# Side-chain swaps in a minibinder for a tyrosine recombinase

The target is a tyrosine-type recombinase/integrase from Erysipelotrichales, possibly just one domain of it.

Target sequence: MHLLLKDLKNSKTEFQKKISLRNITLISVMFSTGIRVSELCNIKLKDIDLLEKKLKIFGKGSKERILYLGNSNVVQLCQMYLTYNNTCKKNEYFFLNKFNKKLSEQTVRILLKKIESELELSTHITPHMFRHTFATTLLEKGVDIRYIQNILGHSSISTTQIYTYVTYSKQKEILTNKNPINDYQLNI

Starting binder: MRRRRRDRPERDLARVISRLIRNAPRAVPPRSSSRGGHGSSSSSVFFIIVRILVFLYRKFLRLLR

All structures and binding changes here are computed predictions, not laboratory observations.

1. Q: The starting binder is the first reference. Its V16 touches target N73 and Q76, I17 grazes target I24, and I49 rests against target F31, F130 and T133. Is V16L+I17Y+I49Y predicted to bind worse? A: Yes, worse. L16 and Y17 add contact, but Y49 leaves target F130 and T133 for I27 and a hydrogen bond to S28. Tyrosine may fit that largely nonpolar site poorly.

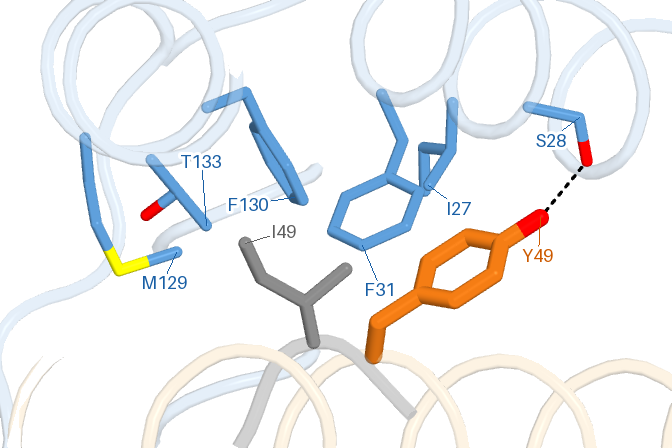
I49Y near target S28, F31 and F130, with the old side chain gray, the new one orange and target residues blue. In every panel, a dashed line is a polar contact in that particular model; the text counts only contacts that most of the models share.

2. Q: Binder R51 hydrogen-bonds to the backbone of target L119, and F55 lies on target I115, E118 and L119. How would you characterise the predicted outcome of R51L+F55R? A: Impaired binding. R55 forms a salt bridge with target E118 but leaves I115, and L51 has no side-chain donor for the backbone bond. The new charge pair probably cannot repay those losses.

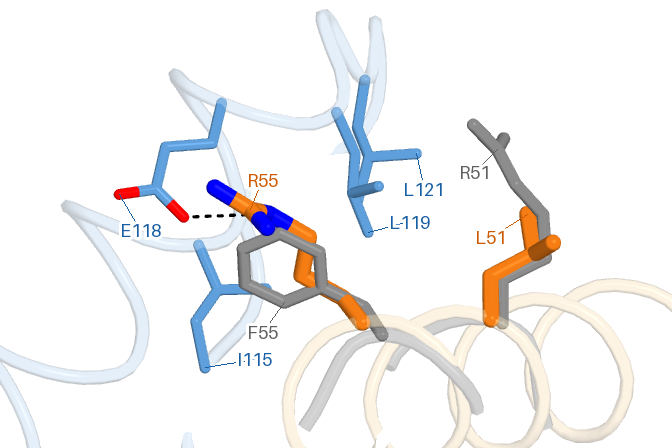
R51L+F55R beside target I115, E118 and L119.

3. Q: Binder S42 skims the target around T136, F55 covers target I115, E118 and L119, and L64 touches target K17. Would S42D+F55Y+L64I make the binder better? A: Probably, yes; it is predicted to improve and becomes the reference. Y55 keeps the ring's contacts and adds a hydrogen bond to target E118, while D42 bonds to target H132 and I64 stays on K17. Adding polar bonds without sacrificing packing may explain the gain.

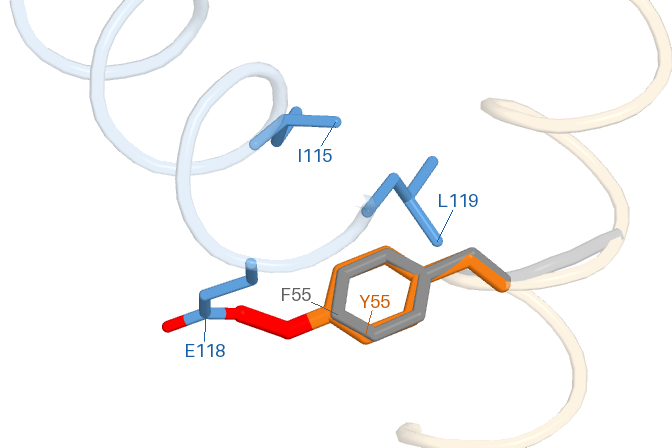
F55Y beside target I115, E118 and L119.

4. Q: Binder I48 touches target L121 and I125, and F60 sits among target K17, S20, L21 and I24. How does I48W+F60E affect the computed favourability of binding? A: It drops sharply. No reliable bound arrangement emerges, so the new contacts are unknown. Tryptophan might crowd its site, or glutamate might put a costly charge against hydrophobic side chains.

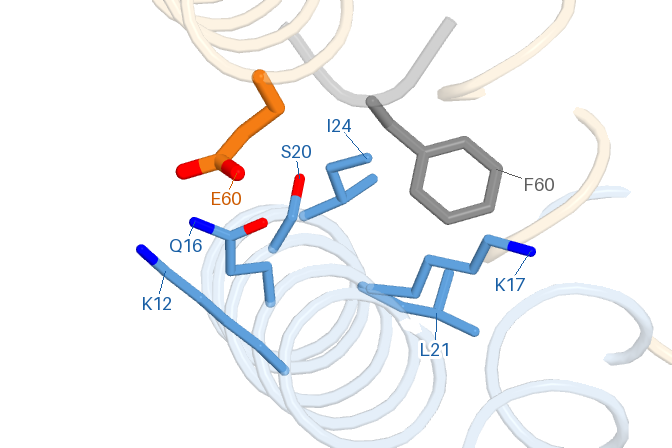
F60E, overlaid on the earlier design's pose, near target K17, S20, L21 and I24.

5. Q: Binder P9 touches target M80, and K59 lies near the like-charged target K114. Is P9L+K59R expected to bind worse? A: No, better, and it becomes the reference. L9 spreads across target M80, T83 and Y84, and R59 pairs with target E118. Leucine plausibly buries more surface and suits the first helix better than proline, though either swap could contribute.

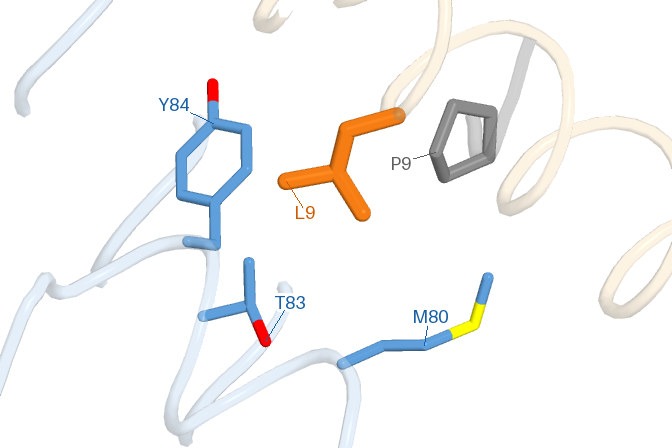
P9L against target M80, T83 and Y84.

6. Q: Binder I17 brushes target I24 and L77, and V45 meets target M129. What is the predicted outcome of I17E+V45I? A: Severely impaired binding. I45 still meets target M129, while E17 finds no lasting partner and binder R6 loses target Y84. A charge beside nonpolar residues may unsettle the first helix.

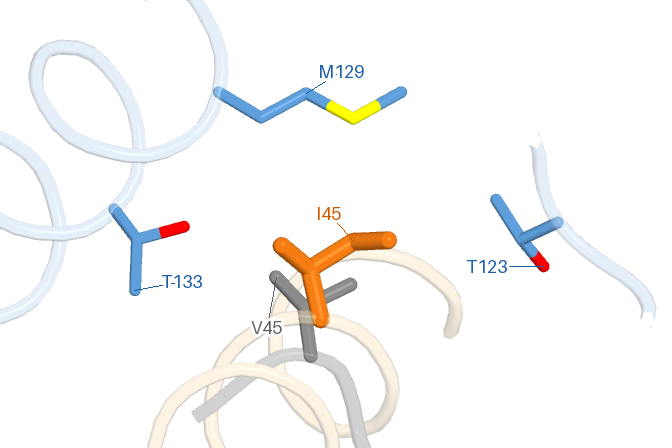
V45I near target T123, M129 and T133.

7. Q: Binder L13 leans on target L21 and M80, I17 brushes target I24 and L77, and I64 touches target K17. Would L13Q+I17H+I64Y improve the binder? A: Probably not; the prediction is far worse. Q13 hydrogen-bonds to target T83 and Y84, and Y64 also bonds to Y84. However, Q13 gives up target L21 and H17 has no stable contact, suggesting that this face needs hydrophobic cover more than extra hydrogen bonds.

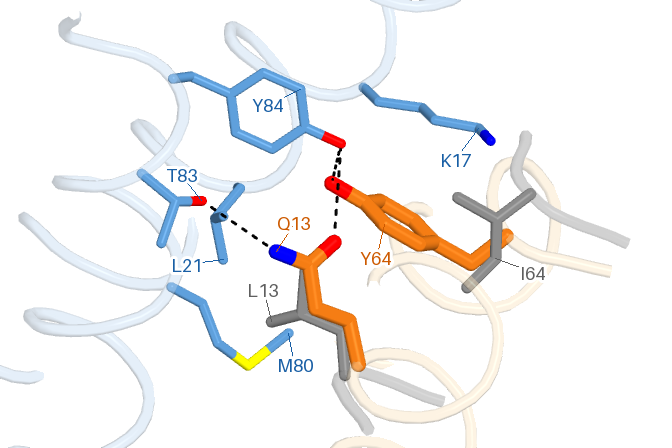
L13Q+I64Y near target K17, L21, M80, T83 and Y84.

8. Q: Binder I49 contacts target F31, F130 and T133, and L63 lies along target Q16 and K17. What does I49T+L63T do to the modelled favourability of binding? A: It falls steeply. T49 retains only target F31, and T63 only target Q16. Threonine is shorter and more polar than either original, so it probably leaves both sites underfilled.

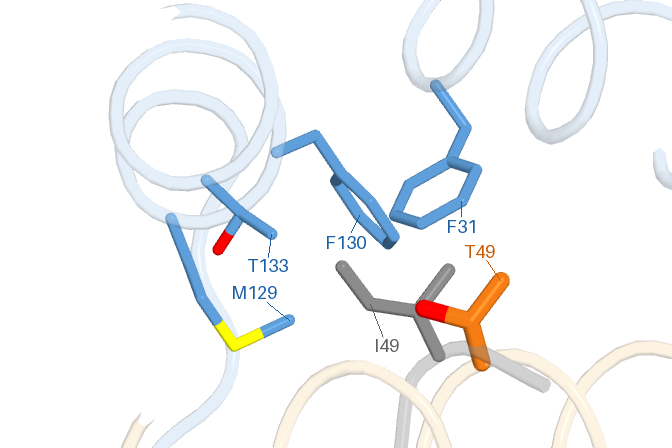
I49T near target F31, M129, F130 and T133.

9. Q: Binder L56 touches target I24 and I115, and L63 touches target Q16 and K17. Is L56I+L63I predicted to bind worse? A: Yes, worse. I56 trades target I115 for N23, I63 loses target Q16, and binder R51 loses its backbone bond. Isoleucine matches leucine in size but branches closer to the backbone, so shape probably matters here.

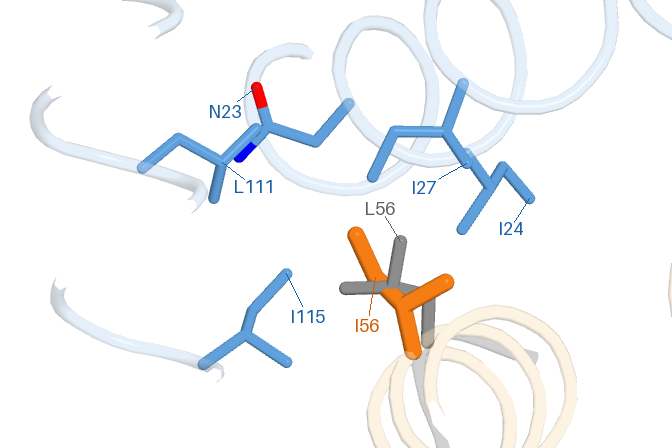
L56I among target N23, I24, I27 and I115.

10. Q: Binder R19 hydrogen-bonds to target N73, and I52 contacts target I115 and I125. How would you describe the computed outcome of R19Q+I52L? A: Essentially unchanged binding, so the reference stays. Q19 makes no persistent contact, while L52 keeps target I115 and exchanges I125 for I27. The R19 bond appears dispensable, and position 52 seems to accept another aliphatic shape.

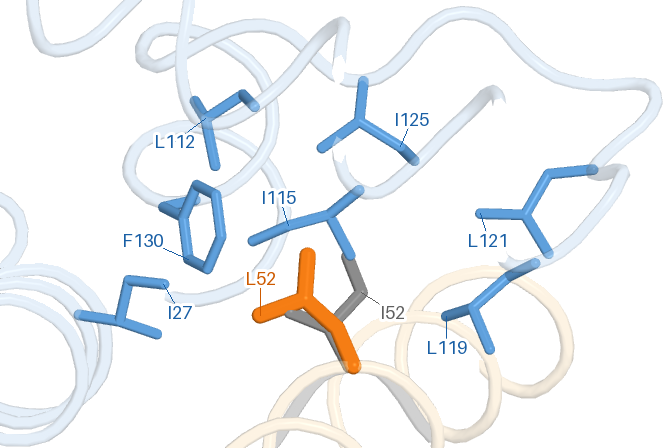
L52 in place of I52, near target I27, I115 and I125.

11. Q: Binder L20 touches target N73, and F46 rests on target F31 and T133. Would L20R+F46K make a better binder? A: Probably not; it is modelled as worse. R20 stays on target N73, but K46 leaves target F31 and T133 for T137 and a salt bridge with E140. That charge pair may be worth less than the aromatic packing it replaces.

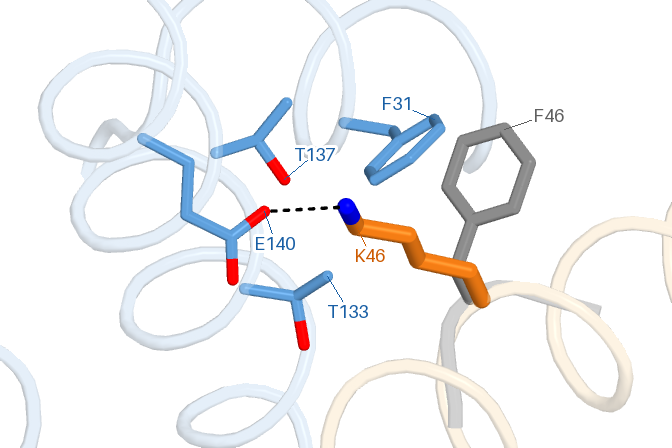
F46K near target F31, T133, T137 and E140.

12. Q: Binder R6 pairs with target E14 and touches Y84, loop residue A24 has no regular partner, and L53 meets target I27. How does R6K+A24L+L53I affect the predicted favourability of binding? A: It goes up, making this candidate the reference. K6 preserves arginine's contacts, L24 reaches target F31, and I53 touches target I27, F31 and F130. Fuller coverage of that hydrophobic patch is the likely benefit, though L24 and I53 are not tested separately.

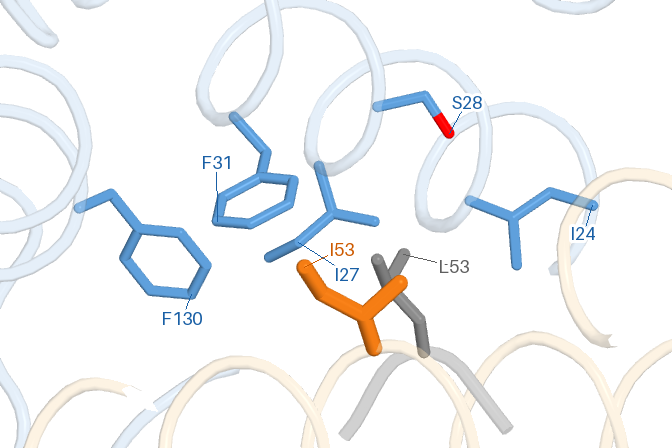
L53I near target I27, F31 and F130.

13. Q: Binder K6 engages target E14 and Y84, I52 contacts target I115, L121 and I125, and Y57 touches target I24 and hydrogen-bonds to S28. Is K6R+I52V+Y57M expected to bind worse? A: No, about equally, and the reference stays. R6 behaves like lysine, V52 keeps only target I115, and M57 keeps target I24 without the hydrogen bond. Gains elsewhere, such as binder F46 regaining target F31, may compensate.

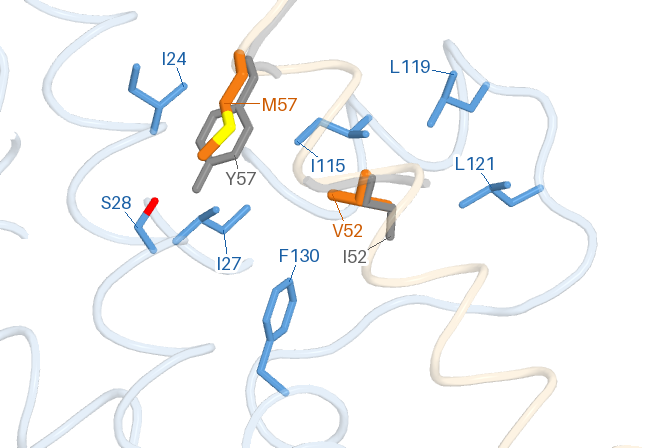
I52V+Y57M near target I24, S28, I115 and L121.

14. Q: Binder E10 sits near the like-charged target E14 but forms a salt bridge with K17 and a hydrogen bond to Y84. Binder D42 now has no consistent partner, and R51 bonds to the backbone of target L119. What outcome is predicted for E10Q+D42Y+R51L? A: Greatly impaired binding. The candidate cannot be placed with confidence, so contacts offer no explanation. Removing E10's charge and R51's donor could matter, as could tyrosine's bulk.

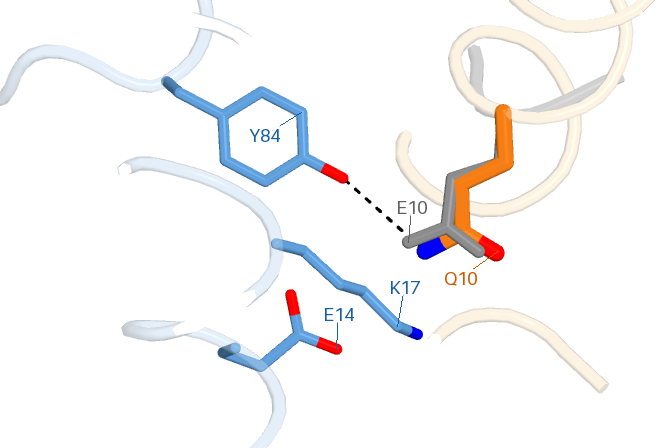
E10Q near target E14, K17 and Y84.

15. Q: Binder G39 has no steady partner, F60 covers target S20, L21 and I24, and L63 meets target Q16 and K17. Would G39T+F60W+L63Q improve the binder? A: Probably not; it is predicted to be much worse. T39 remains unengaged, and Q63 hydrogen-bonds to target S20 and the K17 backbone. W60 loses target L21 and I24, hinting that the larger ring cannot settle where phenylalanine does.

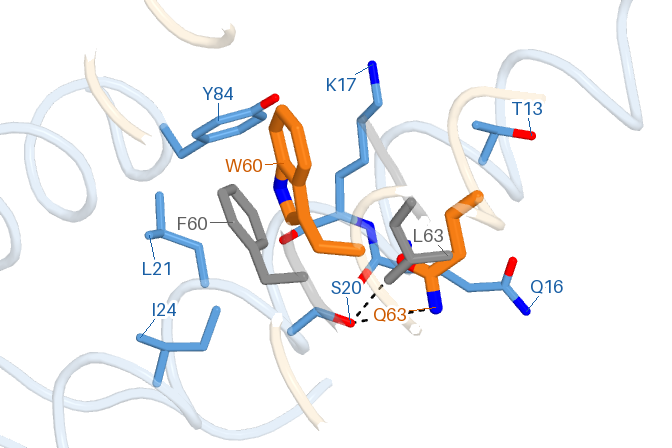
F60W+L63Q near target Q16, K17, S20, L21 and I24.

16. Q: Binder K6 engages target E14 and Y84, G39 is unengaged, and R59 forms a salt bridge with target E118. How does K6R+G39A+R59Q change the computed favourability of binding? A: It is about the same, so the reference stays. R6 keeps the same partners, A39 grazes target Y165, and Q59 only brushes target S20. The E118 bridge seems expendable, which points toward L9 as the more useful swap in candidate 5.

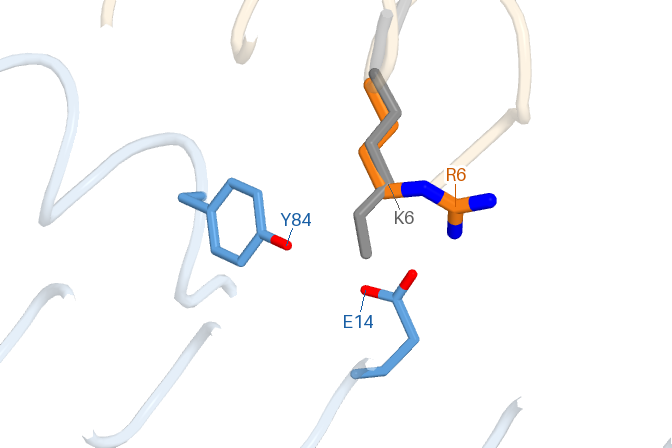
K6R beside target E14 and Y84.

17. Q: Binder L9 spans target M80, T83 and Y84, R59 pairs with target E118, and L63 meets target Q16 and K17. Is L9V+R59K+L63I predicted to bind worse? A: Yes, far worse. V9 hardly reaches target M80, K59 loses the bridge, and I63 keeps its partners. Since candidate 16 tolerates losing that bridge, the shorter side chain at 9 is a likelier cause, though the other swaps may contribute.

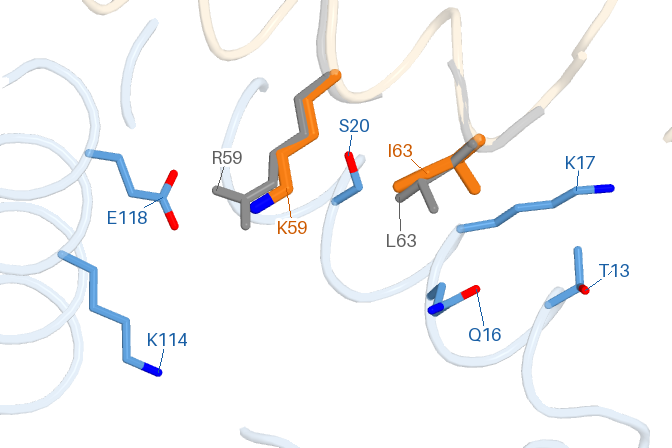
R59K+L63I near target Q16, K17, S20 and E118.

The best design is candidate 12, carrying R6K+P9L+A24L+S42D+L53I+F55Y+K59R+L64I. It is predicted to bind far better than the start, with a confidently modelled interface.

Final binder: MRRRRKDRLERDLARVISRLIRNLPRAVPPRSSSRGGHGSSDSSVFFIIVRIIVYLYRRFLRLIR

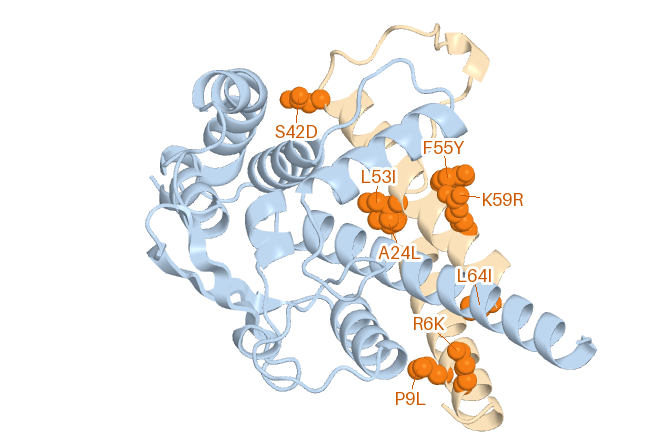
The whole final complex, with the target pale blue, the binder pale orange and side chains that differ from the start as orange spheres.

Q: What does this target want from a binder? A: The predictions favor well-fitted hydrophobic side chains on both helices, although grouped swaps leave each position's share uncertain. On the first helix, that means leucines at 9 and 13 over target M80, and isoleucine at 17 by target I24 and L77. Around target F31 and F130, it means F46, I49, I53 and the loop's L24. Further along, L56 covers target I115, F60 covers target L21 and I24, and L63 lies along target Q16 and K17.

The favored polar contacts accompany that packing: binder Y55 with target E118, E10 with target K17 and Y84, R51 with the target L119 backbone, and lysine or arginine at 6 with target E14. Position 52 tolerates leucine or valine, and the polar bonds from 19, 57 and 59 appear optional. The predictions argue against trading nonpolar contact for a salt bridge or hydrogen bond, putting larger rings at 49 or 60, shortening L9, or replacing L63, even with isoleucine.